A minibinder against an Escherichia coli tail fiber protein

The target is a tail fiber protein from Escherichia coli, possibly just one domain of the full chain.

Target sequence: TASHIHAAEFVARTYTDSYQLGDGELLVCTVNIPAGVSTITQEMIDTSERINRTIGIDISDSVTSTRSDVAASSLAVKKAYDLAKSKYTAQDASTTQKGLVQLSSATDSTSEVLAATPKAVKAAYDLAAG

The site is mostly strands and loops, running from the target's N-terminus to around R53. The binder has 93 residues and lays a strand between two target segments, hydrogen bonding to both backbones, while two helices and a loop cover the neighboring surface.

Starting binder: SNKENLKKLNEILEMTLKITNAILKEKIEEIYKEAEEDEEISEEEIKKRIIKVALEMGDYFIYLLLKFGKNIPPLSKSQPPLIFVFIMKFKKN

Structure prediction before any mutation:
């Protein structure tokens, strides 16, 4: 397959101040051999950065991934936030839109944005019946 | 001469790399042989095993470097220190 690992090797590179690991590279150590020494010692070998590119530190923009071995990016978090925000939006109700509505007990309102209470309806019925 | 001492130091580094890489190659071949015999071993499990072996071989590389480095020819004190970065490179299809 396209991601199948079929070989690996240790290599040495001369250190530069701006060295960056490439894709498919894992840092093992940095070795600093001072001039004049006749023995390589542990203090000359720095393994403190070894793990930074070890396993599962791929970053994904997906909000639907089921992988547990990748990290979500800042964009994935933003996408999830925006979607959640869009699922709830308070809107004023109208004859064509579900939403929030204020109640009124008035029997003589001309509003098309208030809802009548049952009290208002009964009052109007009582008036007409009587 | 300092040039000869640098050559000998590089030979120690190359020998350490050769030994470590030969063992790494054998261990990777073993992982794929096991995966051919057991179809329940997924490609993700193979990847995890290869990375684990690579980390263990990193420790072995350091062990060998310290062992072979017990008596190295010193470089001239007028030279800057030699600094090397050792990395594991994975090859994919």
């Amino acid at each position: 397959t396209a991601s199948h690992i079929h070989a690996a090797e240790f290599v040495a590179r001369t250190y530069t101040d701006s060295y960056q690991l490439g894709d498919g590279e894992l840092l093992v150590c940095t070795v600093n051999i001072p001039a004049g020494v006749s023995t390589i010692t542990q203090e000359m070998i720095d393994t403190s950065e070894r793990i930074n590119r070890t396993i599962g530190i791929d970053i994904s923009d997906s909000v639907t991934s089921t992988r547990s071995d990748v990290a979500a990016s800042s964009l994935a978090v933003k996408k999830a936030y925006d979607l959640a925000k869009s699922k709830y939006t308070a809107q004023d109700a109208s004859t064509t839109q579900k939403g929030l509505v204020q109640l009124s007990s008035a029997t003589d309102s001309t509003s098309e944005v208030l809802a009548a209470t049952p009290k208002a309806v009964k009052a109007a019925y009582d008036l007409a019946a009587g | 001469s300092n040039k000869e001492n640098l050559k000998k130091l590089n030979e120690i580094l190359e020998m350490t790399l050769k030994i470590t890489n030969a063992i790494l190659k054998e261990k990777i071949e073993e992982i794929y042989k096991e995966a051919e015999e057991d179809e329940e071993i997924s490609e993700e499990e193979i990847k995890k095993r290869i990375i684990k072996v690579a980390l263990e071989m990193g420790d072995y590389f350091i062990y060998l470097l310290l062992k072979f480095g017990k008596n190295i020819p010193p470089l001239s004190k007028s030279q800057p220190p030699l600094i090397f970065v050792f990395i594991m490179k994975f090859k994919k299809n």

All structures and binding outcomes here come from computation rather than experiment. Every swap is in the binder, and each mutant is compared with the reference, the best design up to that point.

The first mutant, K70A with I72M, scores level with the starting design. Both positions are in the binder's loop. The hydrogen bonds to target T39 and S38 use the binder's backbone and survive, and methionine rests against target S38 and I40 as isoleucine did. The reference stands.

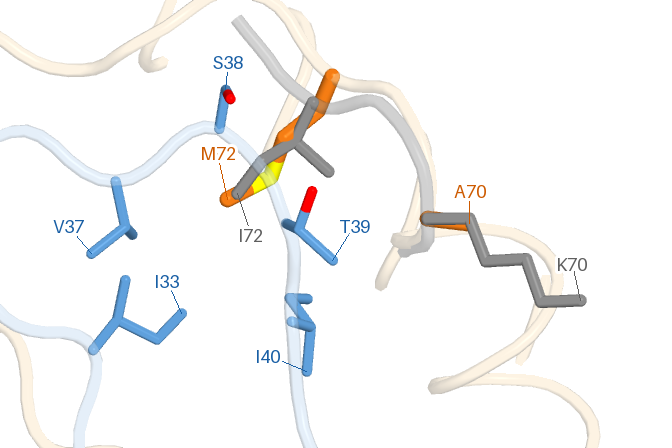
I72M and K70A beside target S38, T39 and I40, with old side chains in gray, new ones in orange and target residues in blue. Dashes in these pictures mark polar contacts in a single prediction; the text counts only contacts that most of the models share.

K48R with M88A is expected to enhance affinity. Position 48, in the second helix, makes no consistent target contact with either side chain in this comparison. In the strand, alanine 88 gives up methionine's contacts with target A8 and E9 but keeps F10 and the backbone bond to L26. Binder L24 now reaches target E9, so a smaller residue may let the first helix settle closer, though neither swap is tested alone. Both enter the reference.

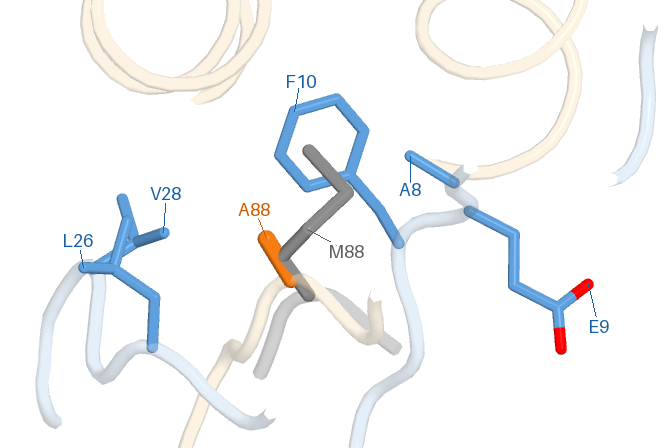
M88A near target A8, E9, F10 and L26.

F68L is predicted to be harmless. Neither phenylalanine nor leucine at this second-helix position has a lasting contact with the target, which probably explains the indifference. The swap is not kept.

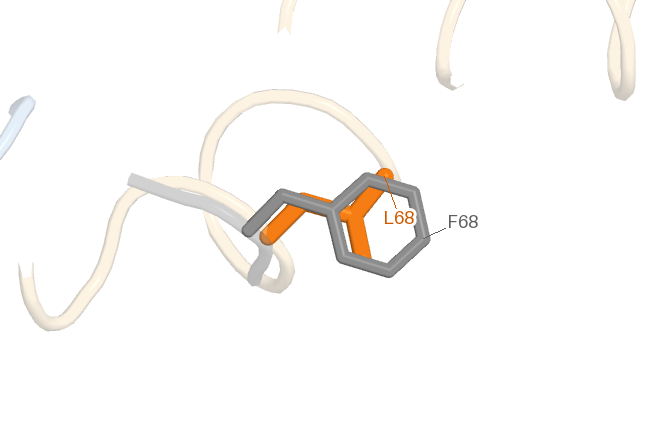
F68L, with no target residue near enough to be drawn.

V85L outperforms the reference in silico. This strand position keeps its backbone bond to target R13 and its packing against L27 and T30, but loses side-chain contact with R13 and Y19. Nearby, binder I87 trades target L27 for L21. Leucine may fit this partly hydrophobic patch better, but the contacts do not really account for the gain. V85L is carried forward.

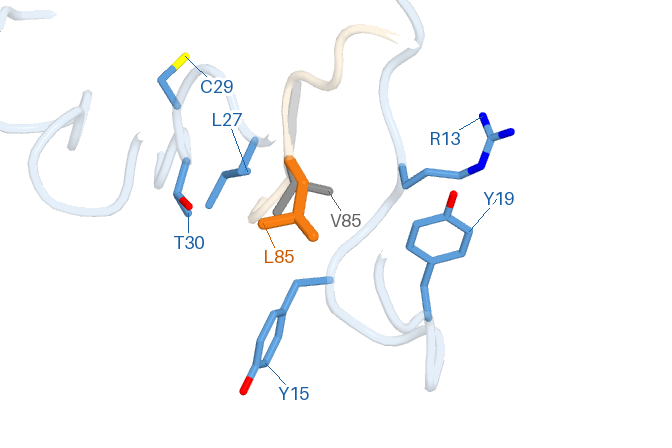
V85L among target R13, Y19, L27 and T30.

F86K is expected to reduce affinity. In the middle of the strand, phenylalanine lies against target F10, V28 and C29 and forms backbone bonds with the latter two. With lysine the binder shifts its pose, and the residue only grazes target A8, E9, G24 and E25. The likely cause is the cost of burying a charge among nonpolar side chains. F86 stays.

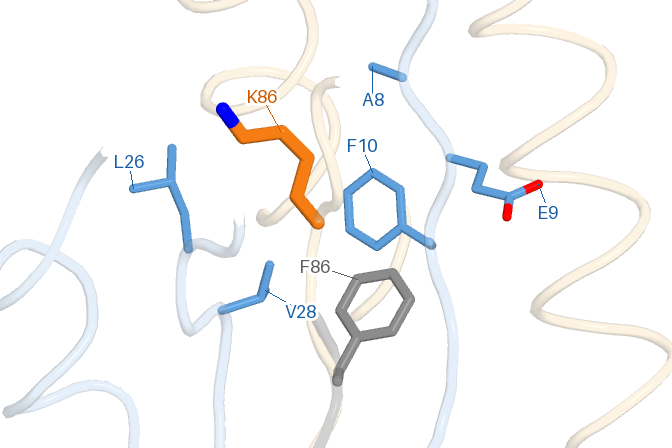
F86K near target A8, E9, F10 and V28, with the old binder overlaid on the new pose.

Combining L17K with P74A leaves predicted affinity about where it was. In the first helix, leucine 17 sits against target F10 and V11, whereas lysine merely brushes them and A12. In the loop, alanine 74 meets target G36 as proline did. Close packing at position 17 seems dispensable, and the reference is unchanged.

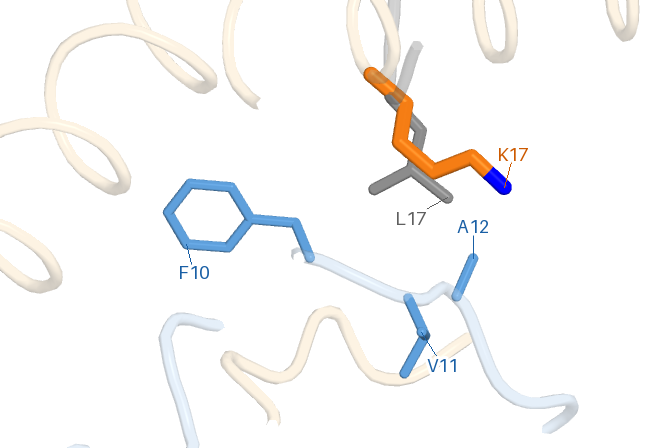
L17K next to target F10, V11 and A12.

Y32S with I72N also scores about the same as the reference. Serine 32, in the first helix, loses tyrosine's contact with target H4. Asparagine 72 no longer packs against target S38 and I40 but retains the backbone bond to S38. New contacts, including binder E43 with target H4, may compensate. Neither swap is retained.

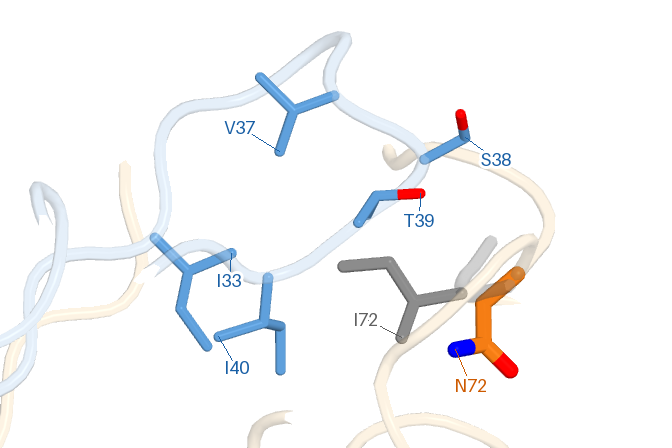
I72N beside target S38 and I40.

The mutant carrying K47D and I83M scores above the reference. Lysine 47, in the second helix, has no stable contact in the reference, while aspartate lies against target H4 and I5 and hydrogen bonds to the I5 backbone. A short carboxylate is well suited to accepting a bond from an exposed amide. In the strand, methionine 83 keeps isoleucine's contacts with target Y15 and N32 and extends to T16. Either swap could contribute, and both join the reference.

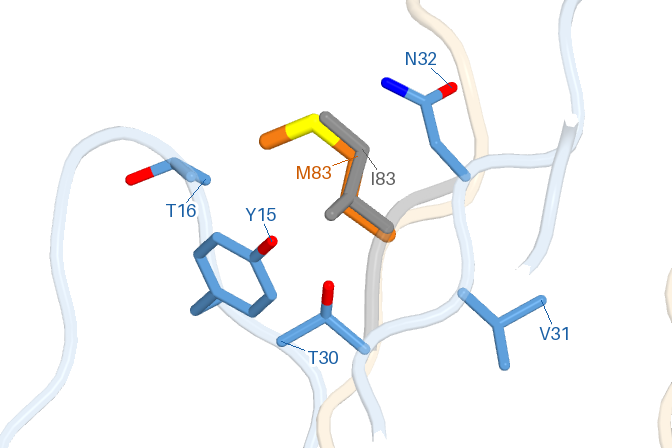
I83M alongside target Y15, T16 and N32.

A88R with K89R is predicted to be very harmful. The pose moves and the strand's backbone pairing slips: position 88 bonds to target G24 instead of L26, and position 89 to H6 and A7 instead of E9. Packing against target F10 and V11 is lost at these positions, and arginine 89 sits near the like charge of target R13. A bulky charged residue probably cannot fit where alanine meets F10, although the two effects are not separated. The pair is discarded.

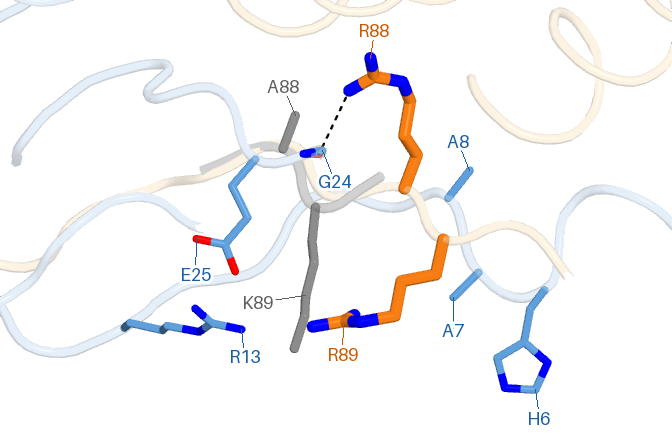
K89R and A88R near target H6, A7, R13 and G24, with the old binder overlaid on the new pose.

Y60F with F84Y makes no appreciable difference in silico. Position 60, in the second helix, stays clear of the target. In the strand, tyrosine 84 keeps the backbone bond to target V31 and the contact with T14, exchanging packing on A12 and V31 for I33. Either aromatic ring appears acceptable, and the reference holds.

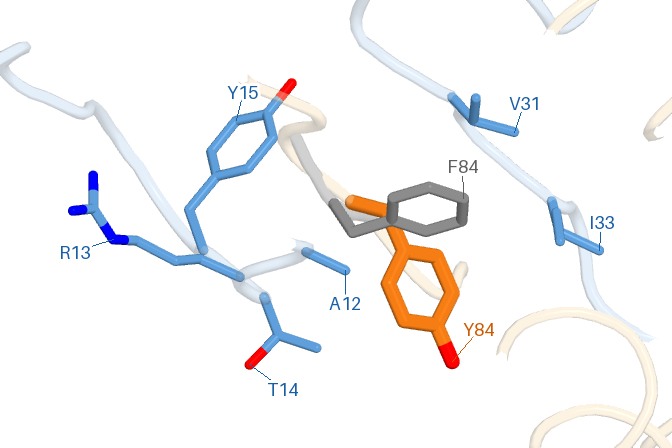
F84Y among target A12, T14, V31 and I33.

For Y32Q, the predicted effect is neutral. Tyrosine touches target H6 and hydrogen bonds to the backbone of I5, while glutamine bonds to the backbone of H6. One polar link replaces another, and the ring seems to add little. The reference keeps tyrosine.

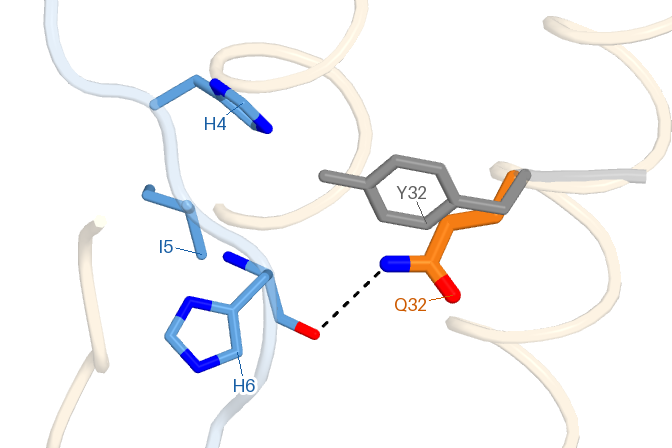
Y32Q beside target H4, I5 and H6.

Y60F with M83I underperforms in silico. Position 60 again makes no regular contact, and restoring isoleucine at 83 removes the contact with target T16. Binder L55 also loses target R50 and N52, but that happened without penalty in the earlier mutant containing Y60F. Suspicion therefore falls on position 83, and the mutant is set aside.

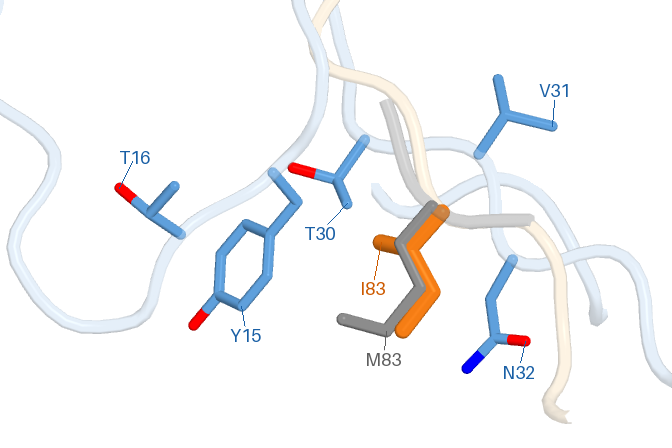
M83I near target Y15, T16 and N32.

E26I with M83I scores below the reference too. Position 26, in the first helix, does not engage the target with either side chain, and isoleucine 83 again falls short of target T16. The same result with two different partner swaps supports a preference for methionine, although M83I is never tested alone. The reference is unchanged.

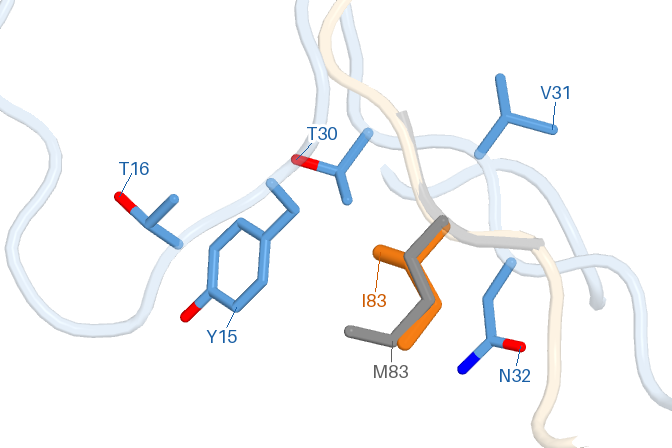
M83I, from the mutant with E26I, beside target Y15, T16 and N32.

I72V with M83R is expected to leave affinity essentially unchanged. Valine 72 preserves the loop's contacts with target S38 and I40. Arginine 83 still lies along target Y15 and N32, and it hydrogen bonds to the T16 backbone. This suggests that position 83 benefits from a long, flexible side chain that reaches T16, whether charged or not. Neither swap is adopted.

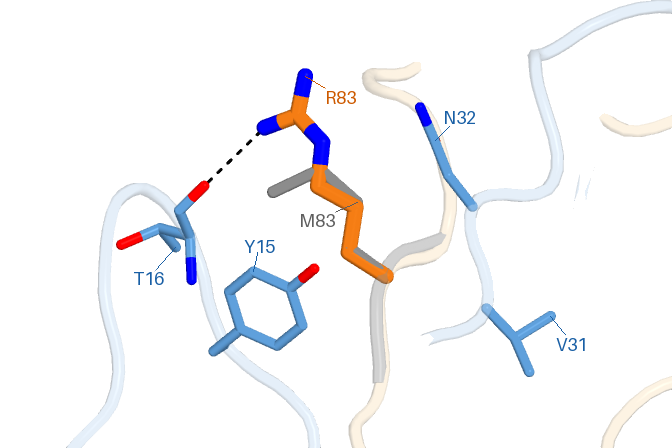
M83R next to target Y15, T16 and N32.

L55V is predicted to be harmless. From the second helix, leucine contacts target L26, R50 and N52, while the shorter valine only skims R50. That packing apparently contributes little, and the reference remains.

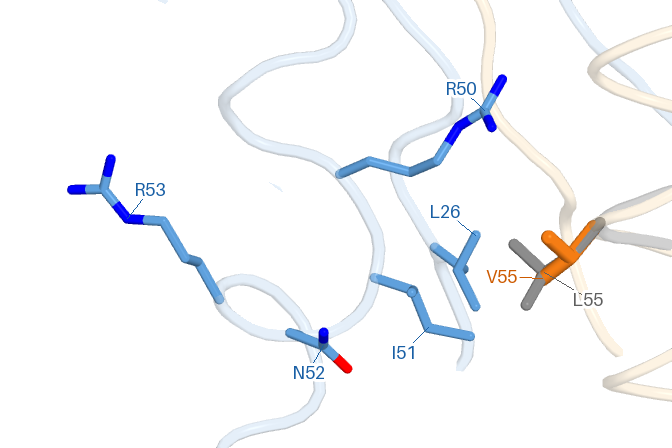
L55V near target L26, R50 and N52.

L55I with F90D is expected to reduce affinity. Isoleucine 55 retains only the contact with target N52. In the strand, aspartate 90 keeps the backbone bond to target G24 but loses phenylalanine's packing against I5, A8 and L26. Since valine is tolerated at 55, the likelier cause is a carboxylate replacing the ring in that hydrophobic pocket. Both swaps are dropped.

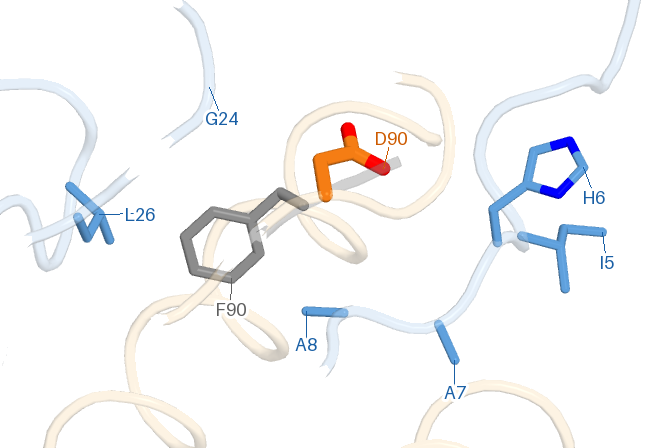
F90D among target I5, A8, G24 and L26.

The best design overall carries K47D, K48R, I83M, V85L and M88A. It scores far above the starting binder, and its interface is predicted with confidence.

Final binder: SNKENLKKLNEILEMTLKITNAILKEKIEEIYKEAEEDEEISEEEIDRRIIKVALEMGDYFIYLLLKFGKNIPPLSKSQPPLMFLFIAKFKKN

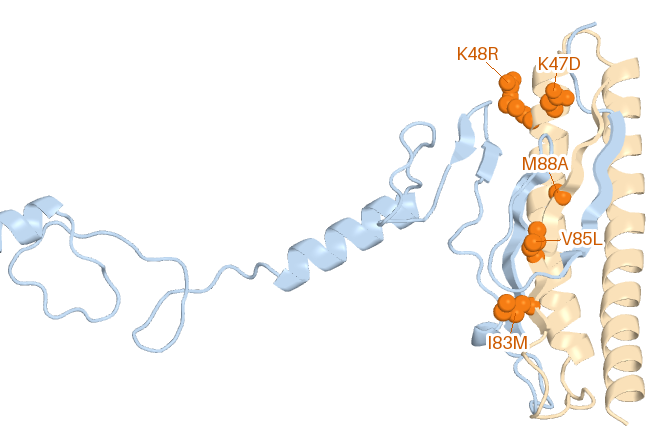
The whole final complex, with the target in pale blue, the binder in pale orange and side chains that differ from the start as orange spheres.

For this target, the predictions favor a binder strand, roughly positions 82 to 91, whose backbone pairs with the target on both edges. They favor large hydrophobic residues at 86, against target F10, V28 and C29, and probably at 90, against target I5, A8 and L26. Leucine is preferred over valine at 85. With less certainty, because these swaps come in pairs, they favor a small residue at 88, a long side chain at 83 that reaches target T16, and aspartate at 47 to bond with the target's I5 backbone. Binder positions 17, 32, 55, 60, 68, 70, 72 and 74 tolerate the swaps tried, as does 84 with tyrosine. The things to avoid are charged residues at 86, 88 and 90, the arginine pair at 88 and 89 most of all, and a return to isoleucine at 83.